The target is a nuclear transport factor 2 family protein from Gammaproteobacteria: MISLGAQAKADCTTSCQLSKVNQYFDALDTVSYKGSTVADIDALISLMHDEVKYEHIEYQANFDKPAWRRAFLRNLESGRYDSATSREIRVLRTIPGKSHIAVEYAYGVNQADGSWQQQEPMLAVFGFKDGKISLIRELW

The starting binder is a 116-residue nanobody: QLQLVESGGGLVQAGGSMRLSCAASGTLRLFSMGWHRQAPGKQRELVAKISGTVTYYDDSVKGRFTISRDNTKNTVYLQMNSLKVEDTAVYYCAAELPPDVAETYWGQGTQVTVSS

Predicted starting complex, target first:
């Protein structure tokens, strides 16, 4: 058993980073679905670096970690997620770069015949620091 | 800055119909749009919501109300049929940004009064 200084920071390569992207969308699906809880919000937030910046360019939304957690809590408390319908977020394409991944993803509706009806695709850039998500920039 | 303007409210007899409209300023693509209502002395409650092609309706209005959206005008409509006195409320348009942005924008409200 060997420690190389700081935790898992040096070991989060592209494969680790892609896994974090998928974990994020799974956690976002969970938070956004009927029956979600504060624990689900905290699971999503736990993927974030303490210095994370969430940016949505079109809506000019900018959150640090505490502000983003509060925004999810407001949604939960207001019942926004109670009306959520069956849907699933899927990653369509990724373009990995140094410490960043460009991601094309979409919401979709699962159909009775087992197909997933994709809605309009969206583009985001994810940044990583110390094995955690440090940037999400939504470009849609 | 997003602004929502409701119109189409007013007085209608029970059993009648009414259509509410809500126009969003600008050309921003919204994740969802919907209608809430608040009767005197009660909490504001979700009536109907549309996101893409997916709709949601409160059980009290299913089969009577229809929500639709004109994306070319960034406008949502609520067609209300078979109106009941219990539907009397101020109706508020709401526009939701993506769940991860967690912002909701509200209109000023339009009064709907259903008389017996």
């Amino acid at each position: 058993m060997i420690s190389l200084g700081a935790q898992a920071k040096a070991d989060c390569t592209t494969s680790c980073q892609l896994s974090k992207v998928n974990q994020y969308f799974d956690a976002l699906d969970t938070v956004s679905y009927k029956g979600s809880t504060v624990a689900d919000i905290d699971a999503l937030i736990s993927l974030m670096h303490d210095e994370v910046k969430y940016e949505h360019i079109e809506y000019q939304a900018n959150f640090d970690k505490p502000a983003w957690r509060r925004a999810f809590l407001r949604n939960l408390e207001s019942g926004r997620y109670d009306s959520a319908t069956s849907r699933e977020i899927r990653v369509l394409r990724t373009i990995p770069g140094k410490s960043h991944i460009a991601v094309e993803y979409a919401y979709g509706v699962n159909q009775a015949d087992g197909s997933w009806q994709q809605q309009e695709p969206m583009l985001a850039v994810f940044g990583f620091k110390d094995g955690k998500i440090s940037l999400i920039r939504e470009l849609w | 800055q997003l602004q929502l303007v409701e119109s189409g409210g007013g007085l209608v007899q029970a059993g009648g119909s009414m259509r509410l409209s809500c126009a969003a300023s600008g050309t921003l693509r919204l994740f969802s749009m919907g209608w809430h209502r608040q009767a005197p002395g009660k909490q504001r409650e979700l009536v109907a919501k549309i996101s893409g092609t997916v709709t949601y309706y409160d059980d009290s209005v299913k089969g009577r109300f229809t929500i639709s959206r004109d994306n070319t005008k960034n406008t949502v409509y609520l067609q209300m049929n078979s109106l009941k006195v219990e539907d009397t409320a101020v109706y508020y348009c709401a526009a939701e940004l993506p769940p991860d942005v967690a912002e909701t924008y509200w209109g000023q409200g339009t009064q709907v009064t259903v008389s017996s």

Numbering runs sequentially along each chain, not by an antibody scheme. All structures and outcomes here are computed predictions that no experiment has verified.

The site spans helices, strands and loops of the target. The binder's CDR3 lies against target Leu28, Tyr54, His56, Trp68, Ala71 and Arg80. CDR1 meets target Tyr59, Tyr107, Glu120 and Trp140, and CDR2 meets target Ser83 and Thr85. Each mutant is made from, and compared with, the incumbent, the best design so far.

## Mutant 1: L30K, V101L, A102S

If the binder undergoes L30K, V101L and A102S, its complex with the target is predicted to form far less readily. Originally, Leu30 grazes target Tyr59, Val101 rests against target Tyr54 and His56, and Ala102 against target Ala71. The mutant cannot be placed reliably, and no single mutation can be blamed.

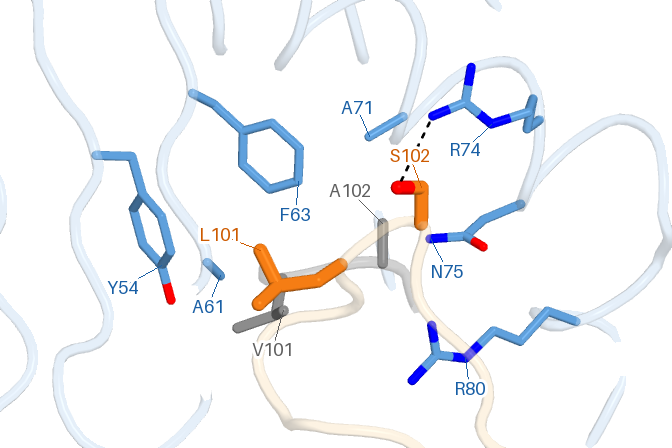
V101L and A102S near target Tyr54, Phe63 and Ala71, with old side chains gray, new ones orange and target residues blue. These views use one predicted model apiece and draw its polar contacts as dashes; the discussion ignores those that don't recur across predictions.

## Mutant 2: A102E

The A102E mutation in CDR3 compromises predicted affinity for the target. Alanine contacts target Ala71 on a helix, whereas the glutamate mutant has no dependable pose. A longer, charged side chain may be hard to accommodate there.

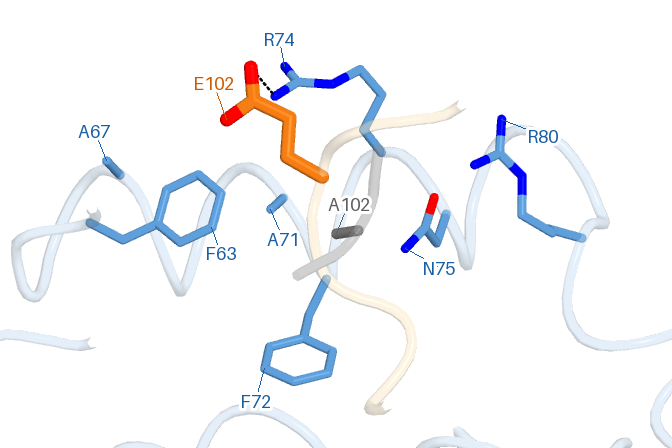
A102E near target Phe63, Ala71 and Phe72.

## Mutant 3: V54E

When introduced into CDR2, V54E has little effect on predicted binding. Valine's packing against target Thr85 gives way to hydrogen bonds with target Thr85 and Ser86, which may only repay the cost of stripping water from glutamate. The mutation is not kept.

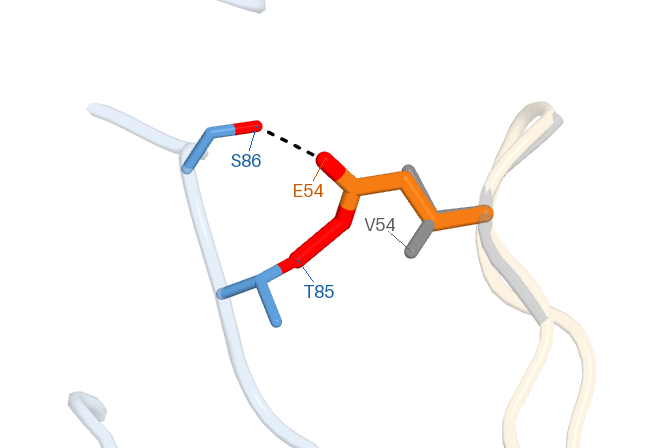
V54E beside target Thr85 and Ser86, with the old binder laid onto the new pose.

## Mutant 4: V101F

V101F renders the modelled binder about as sticky toward the target as before. Valine touches target Tyr54 and His56; phenylalanine keeps Tyr54, reaches target Phe63, Trp68 and Phe72, and hydrogen-bonds through its backbone to target Asn75. The pose shifts, giving binder Leu30 new contacts but costing binder Leu28 and Arg29 their hold on target Tyr59. Gains and losses appear to cancel, and valine stays.

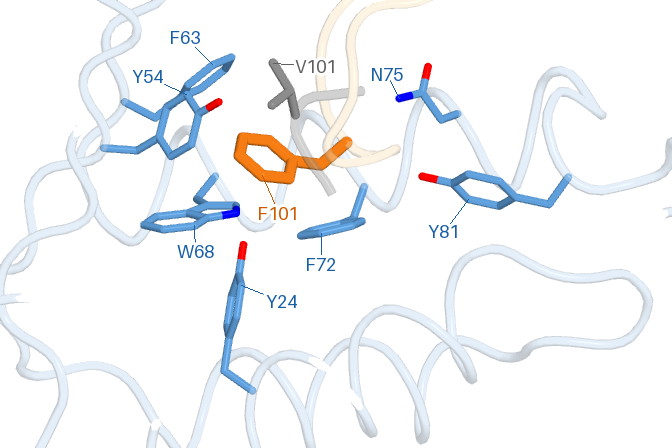
V101F among target Tyr54, Phe63, Trp68 and Phe72, with the old binder overlaid on the new pose.

## Mutant 5: E103D

With E103D in CDR3, the complex is expected to form about as readily. Glutamate only brushes target Phe63, Arg74 and Arg80, while the shorter aspartate forms a salt bridge with Arg74. The pose shifts and CDR1 trades contacts, perhaps offsetting that gain. The starting design remains the incumbent.

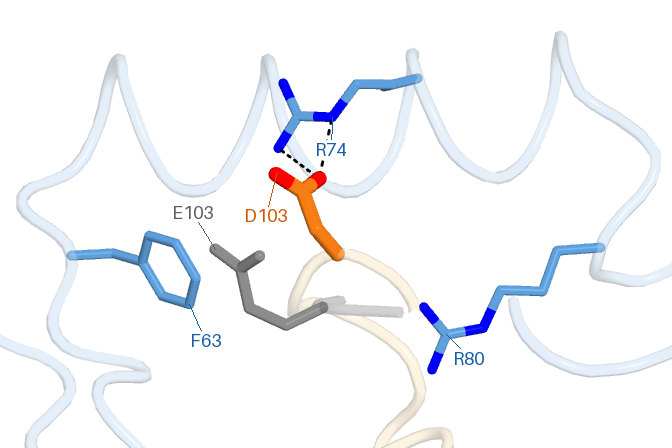
E103D near target Phe63, Arg74 and Arg80.

## Mutant 6: P98N

The P98N mutation lowers computed affinity. Proline lies against target Tyr59 and Trp140, and with asparagine no trustworthy pose emerges. Proline's nonpolar ring probably suits these aromatic neighbours and may also stiffen CDR3.

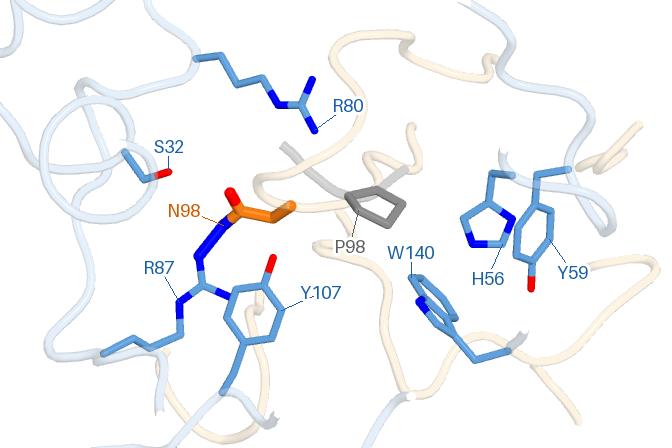
P98N near target Tyr59, Tyr107 and Trp140.

## Mutant 7: L30I, Y56L, E103F

Introduced together, L30I, Y56L and E103F impair predicted binding. Binder Leu30 and Glu103 make only glancing contacts, while Tyr56 in CDR2 rests on target Ser83. The mutant's placement is uncertain, so contacts cannot identify the cause.

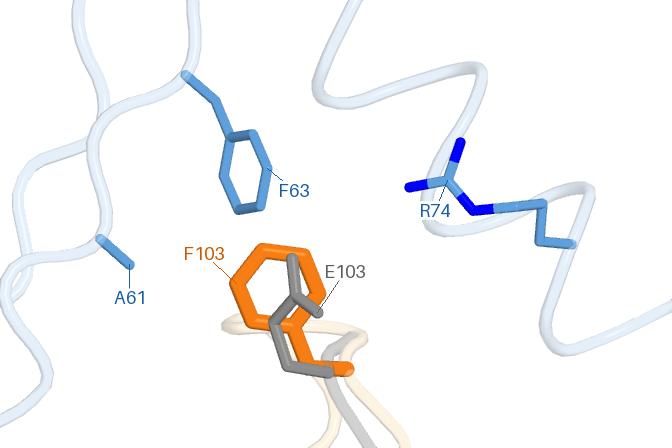
E103F near target Ala61, Phe63 and Arg74.

## Mutant 8: D100S

D100S in CDR3 is predicted to render the binder stickier toward the target. Aspartate holds a negative charge close to target Glu138, whereas neutral serine hydrogen-bonds to it. Serine preserves the packing against target Leu28 and Tyr54 and the hydrogen bonds to target Tyr54 and Trp68, and the backbone of binder Glu103 gains a bond to target Arg80. Replacing repulsion with a hydrogen bond is the likely benefit. This mutant becomes the incumbent.

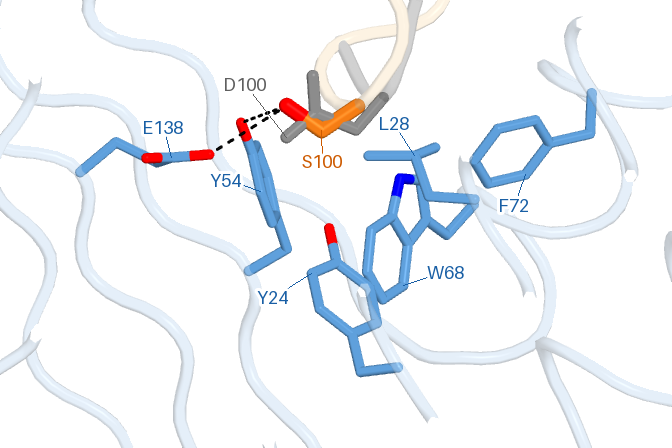
D100S among target Leu28, Tyr54, Trp68 and Glu138.

## Mutant 9: V101Y

If the new incumbent undergoes V101Y, the complex is predicted to form less readily. Valine's packing against target Tyr54 and His56 is replaced by just a backbone hydrogen bond to target Asn75. The pose shifts and CDR1 contacts rearrange, suggesting that the larger ring does not settle into valine's place in this background.

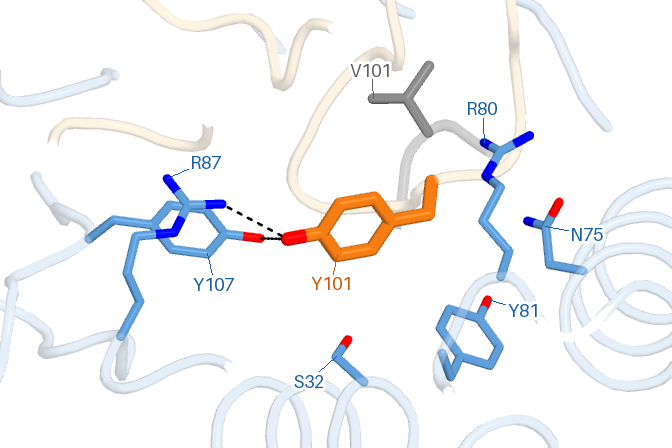
V101Y near target Asn75, Arg80 and Tyr81, with the old binder laid onto the new pose.

## Mutant 10: L28F, F31M, A102V

The L28F, F31M and A102V mutations together compromise modelled affinity. In CDR1, Phe28 keeps leucine's contact with target Tyr59, but Met31 loses phenylalanine's contact with target Tyr107 and finds no stable partner. Val102 adds target Phe63 and Trp68, while binder Glu103 loses its bond to target Arg80. The individual effects cannot be separated here.

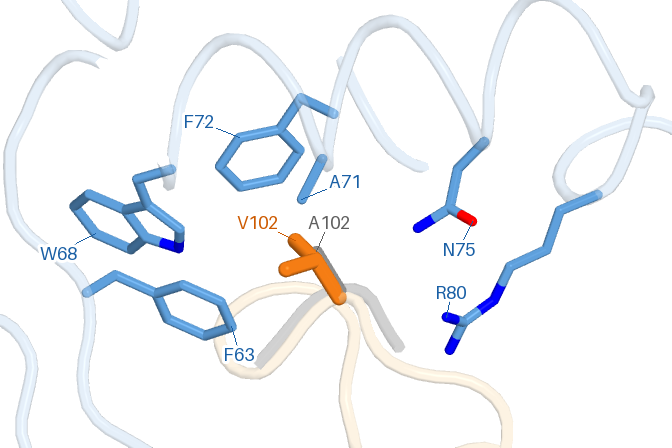
A102V among target Phe63, Trp68, Ala71 and Phe72.

## Mutant 11: L97F

When introduced into CDR3, L97F impairs computed binding. Both residues lie against target Tyr59 and bond through the backbone to target Arg80. The cost may be indirect: CDR1 gains some contacts, but its Leu28 and Arg29 let go of target Tyr59, and its Phe31 leaves target Tyr107.

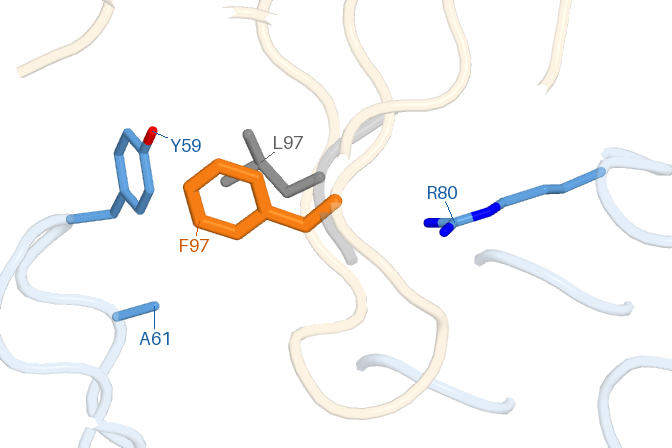
L97F beside target Tyr59, Ala61 and Arg80.

## Mutant 12: A102V

A102V alone renders the modelled binder less sticky. Valine retains alanine's contacts with target Ala71, Phe72 and Asn75 and adds target Phe63, Trp68 and Arg80. However, binder Arg29 and Pro98 lose contacts with target Tyr59, and binder Phe31 with target Tyr107. Together with A102E, this suggests that extra bulk here disturbs the wider interface.

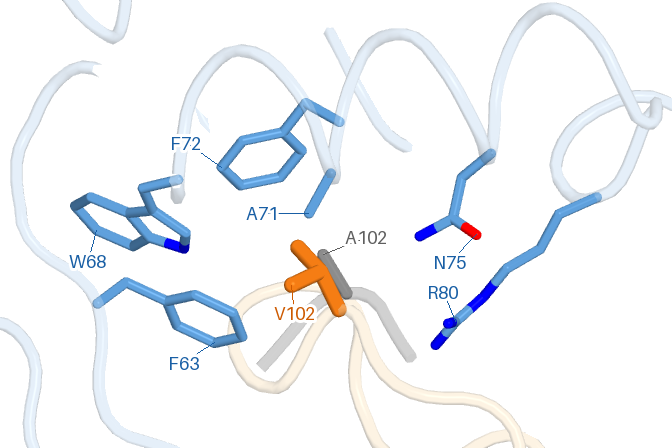
A102V near target Phe63, Trp68, Asn75 and Arg80.

## Mutant 13: L28F, F31M, V101Y

With L28F, F31M and V101Y, the complex is expected to form less readily. In a shifted pose, Phe28 only skims target Tyr59, residue 31 moves from target Tyr107 to Tyr59, and Tyr101 finds no lasting contact to replace valine's.

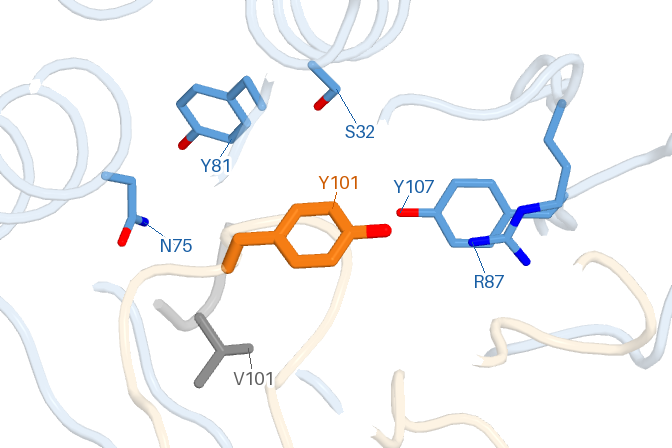
V101Y near target Asn75, Tyr81 and Arg87, with the old binder overlaid on the new pose.

## Mutant 14: F31M

The F31M mutation alone reduces predicted affinity. Methionine keeps the contact with target Tyr107 and adds target Arg87, so the contacts do not explain the loss. The D100S mutant remains the incumbent.

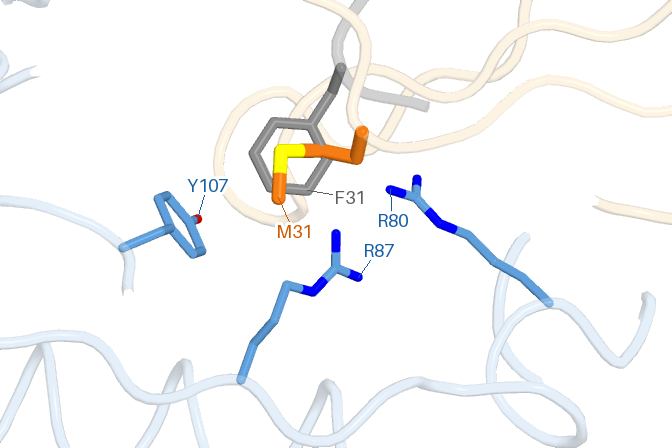
F31M beside target Arg80, Arg87 and Tyr107.

## Mutant 15: L28F, F31L, V101Y

Introduced together, L28F, F31L and V101Y improve predicted binding. Phe28 stays on target Tyr59, and Leu31 holds target Tyr107 while adding Arg87. Tyr101 keeps valine's partners, target Tyr54 and His56, extends to target Tyr59 and Ala61, and makes a backbone hydrogen bond to Tyr54. Binder Arg29 and His36 gain bonds to the target backbone, although binder Ser100 loses its bond to target Tyr54.

This mutant differs from mutant 13 only at position 31, so leucine outperforms methionine in this background, perhaps by preserving a pose that accommodates Tyr101. All three mutations are kept.

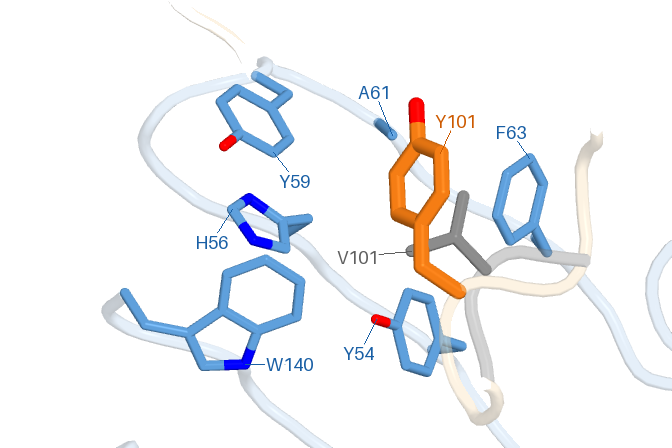
V101Y among target Tyr54, His56, Tyr59 and Ala61.

## Final design and target preferences

The best design carries L28F, F31L, D100S and V101Y: QLQLVESGGGLVQAGGSMRLSCAASGTFRLLSMGWHRQAPGKQRELVAKISGTVTYYDDSVKGRFTISRDNTKNTVYLQMNSLKVEDTAVYYCAAELPPSYAETYWGQGTQVTVSS

It is predicted to bind far better than the starting design, with moderate confidence in the modelled interface.

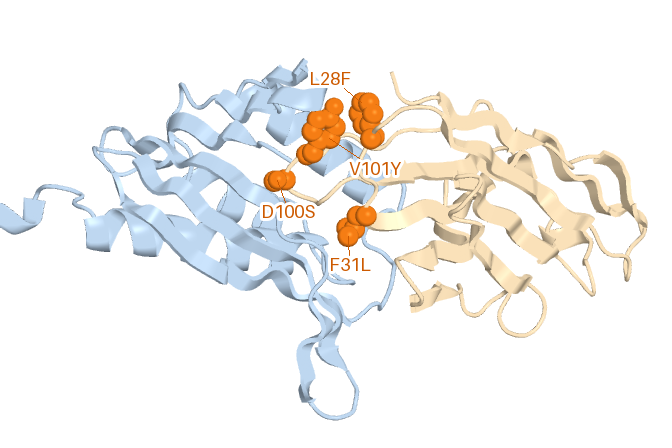
The final complex, with the target pale blue, the binder pale orange and the mutated side chains as orange spheres.

The predictions favor an interface led by CDR3. Position 100 is best served by a small, neutral hydrogen-bond donor facing target Glu138. Around it, they favor retaining Leu97 against target Tyr59, Pro98 against target Trp140, and a small Ala102 against the helix bearing target Phe72. Binder Glu96 pairs with target Arg80, and binder Arg29 bridges target Tyr59 and Glu120, though neither binder position is varied.

In CDR1, the predictions favor hydrophobic residues at 28 and 31, against target Tyr59 and Tyr107. Tyrosine at 101 is favored only alongside Phe28 and Leu31, so the three are best treated as a set.

They disfavor a negative charge at 100, larger residues at 97 or 102, asparagine at 98 and methionine at 31. Extra polar contacts at 54 or 103 bring no clear predicted benefit, and local gains count for little when they pull CDR1 out of position.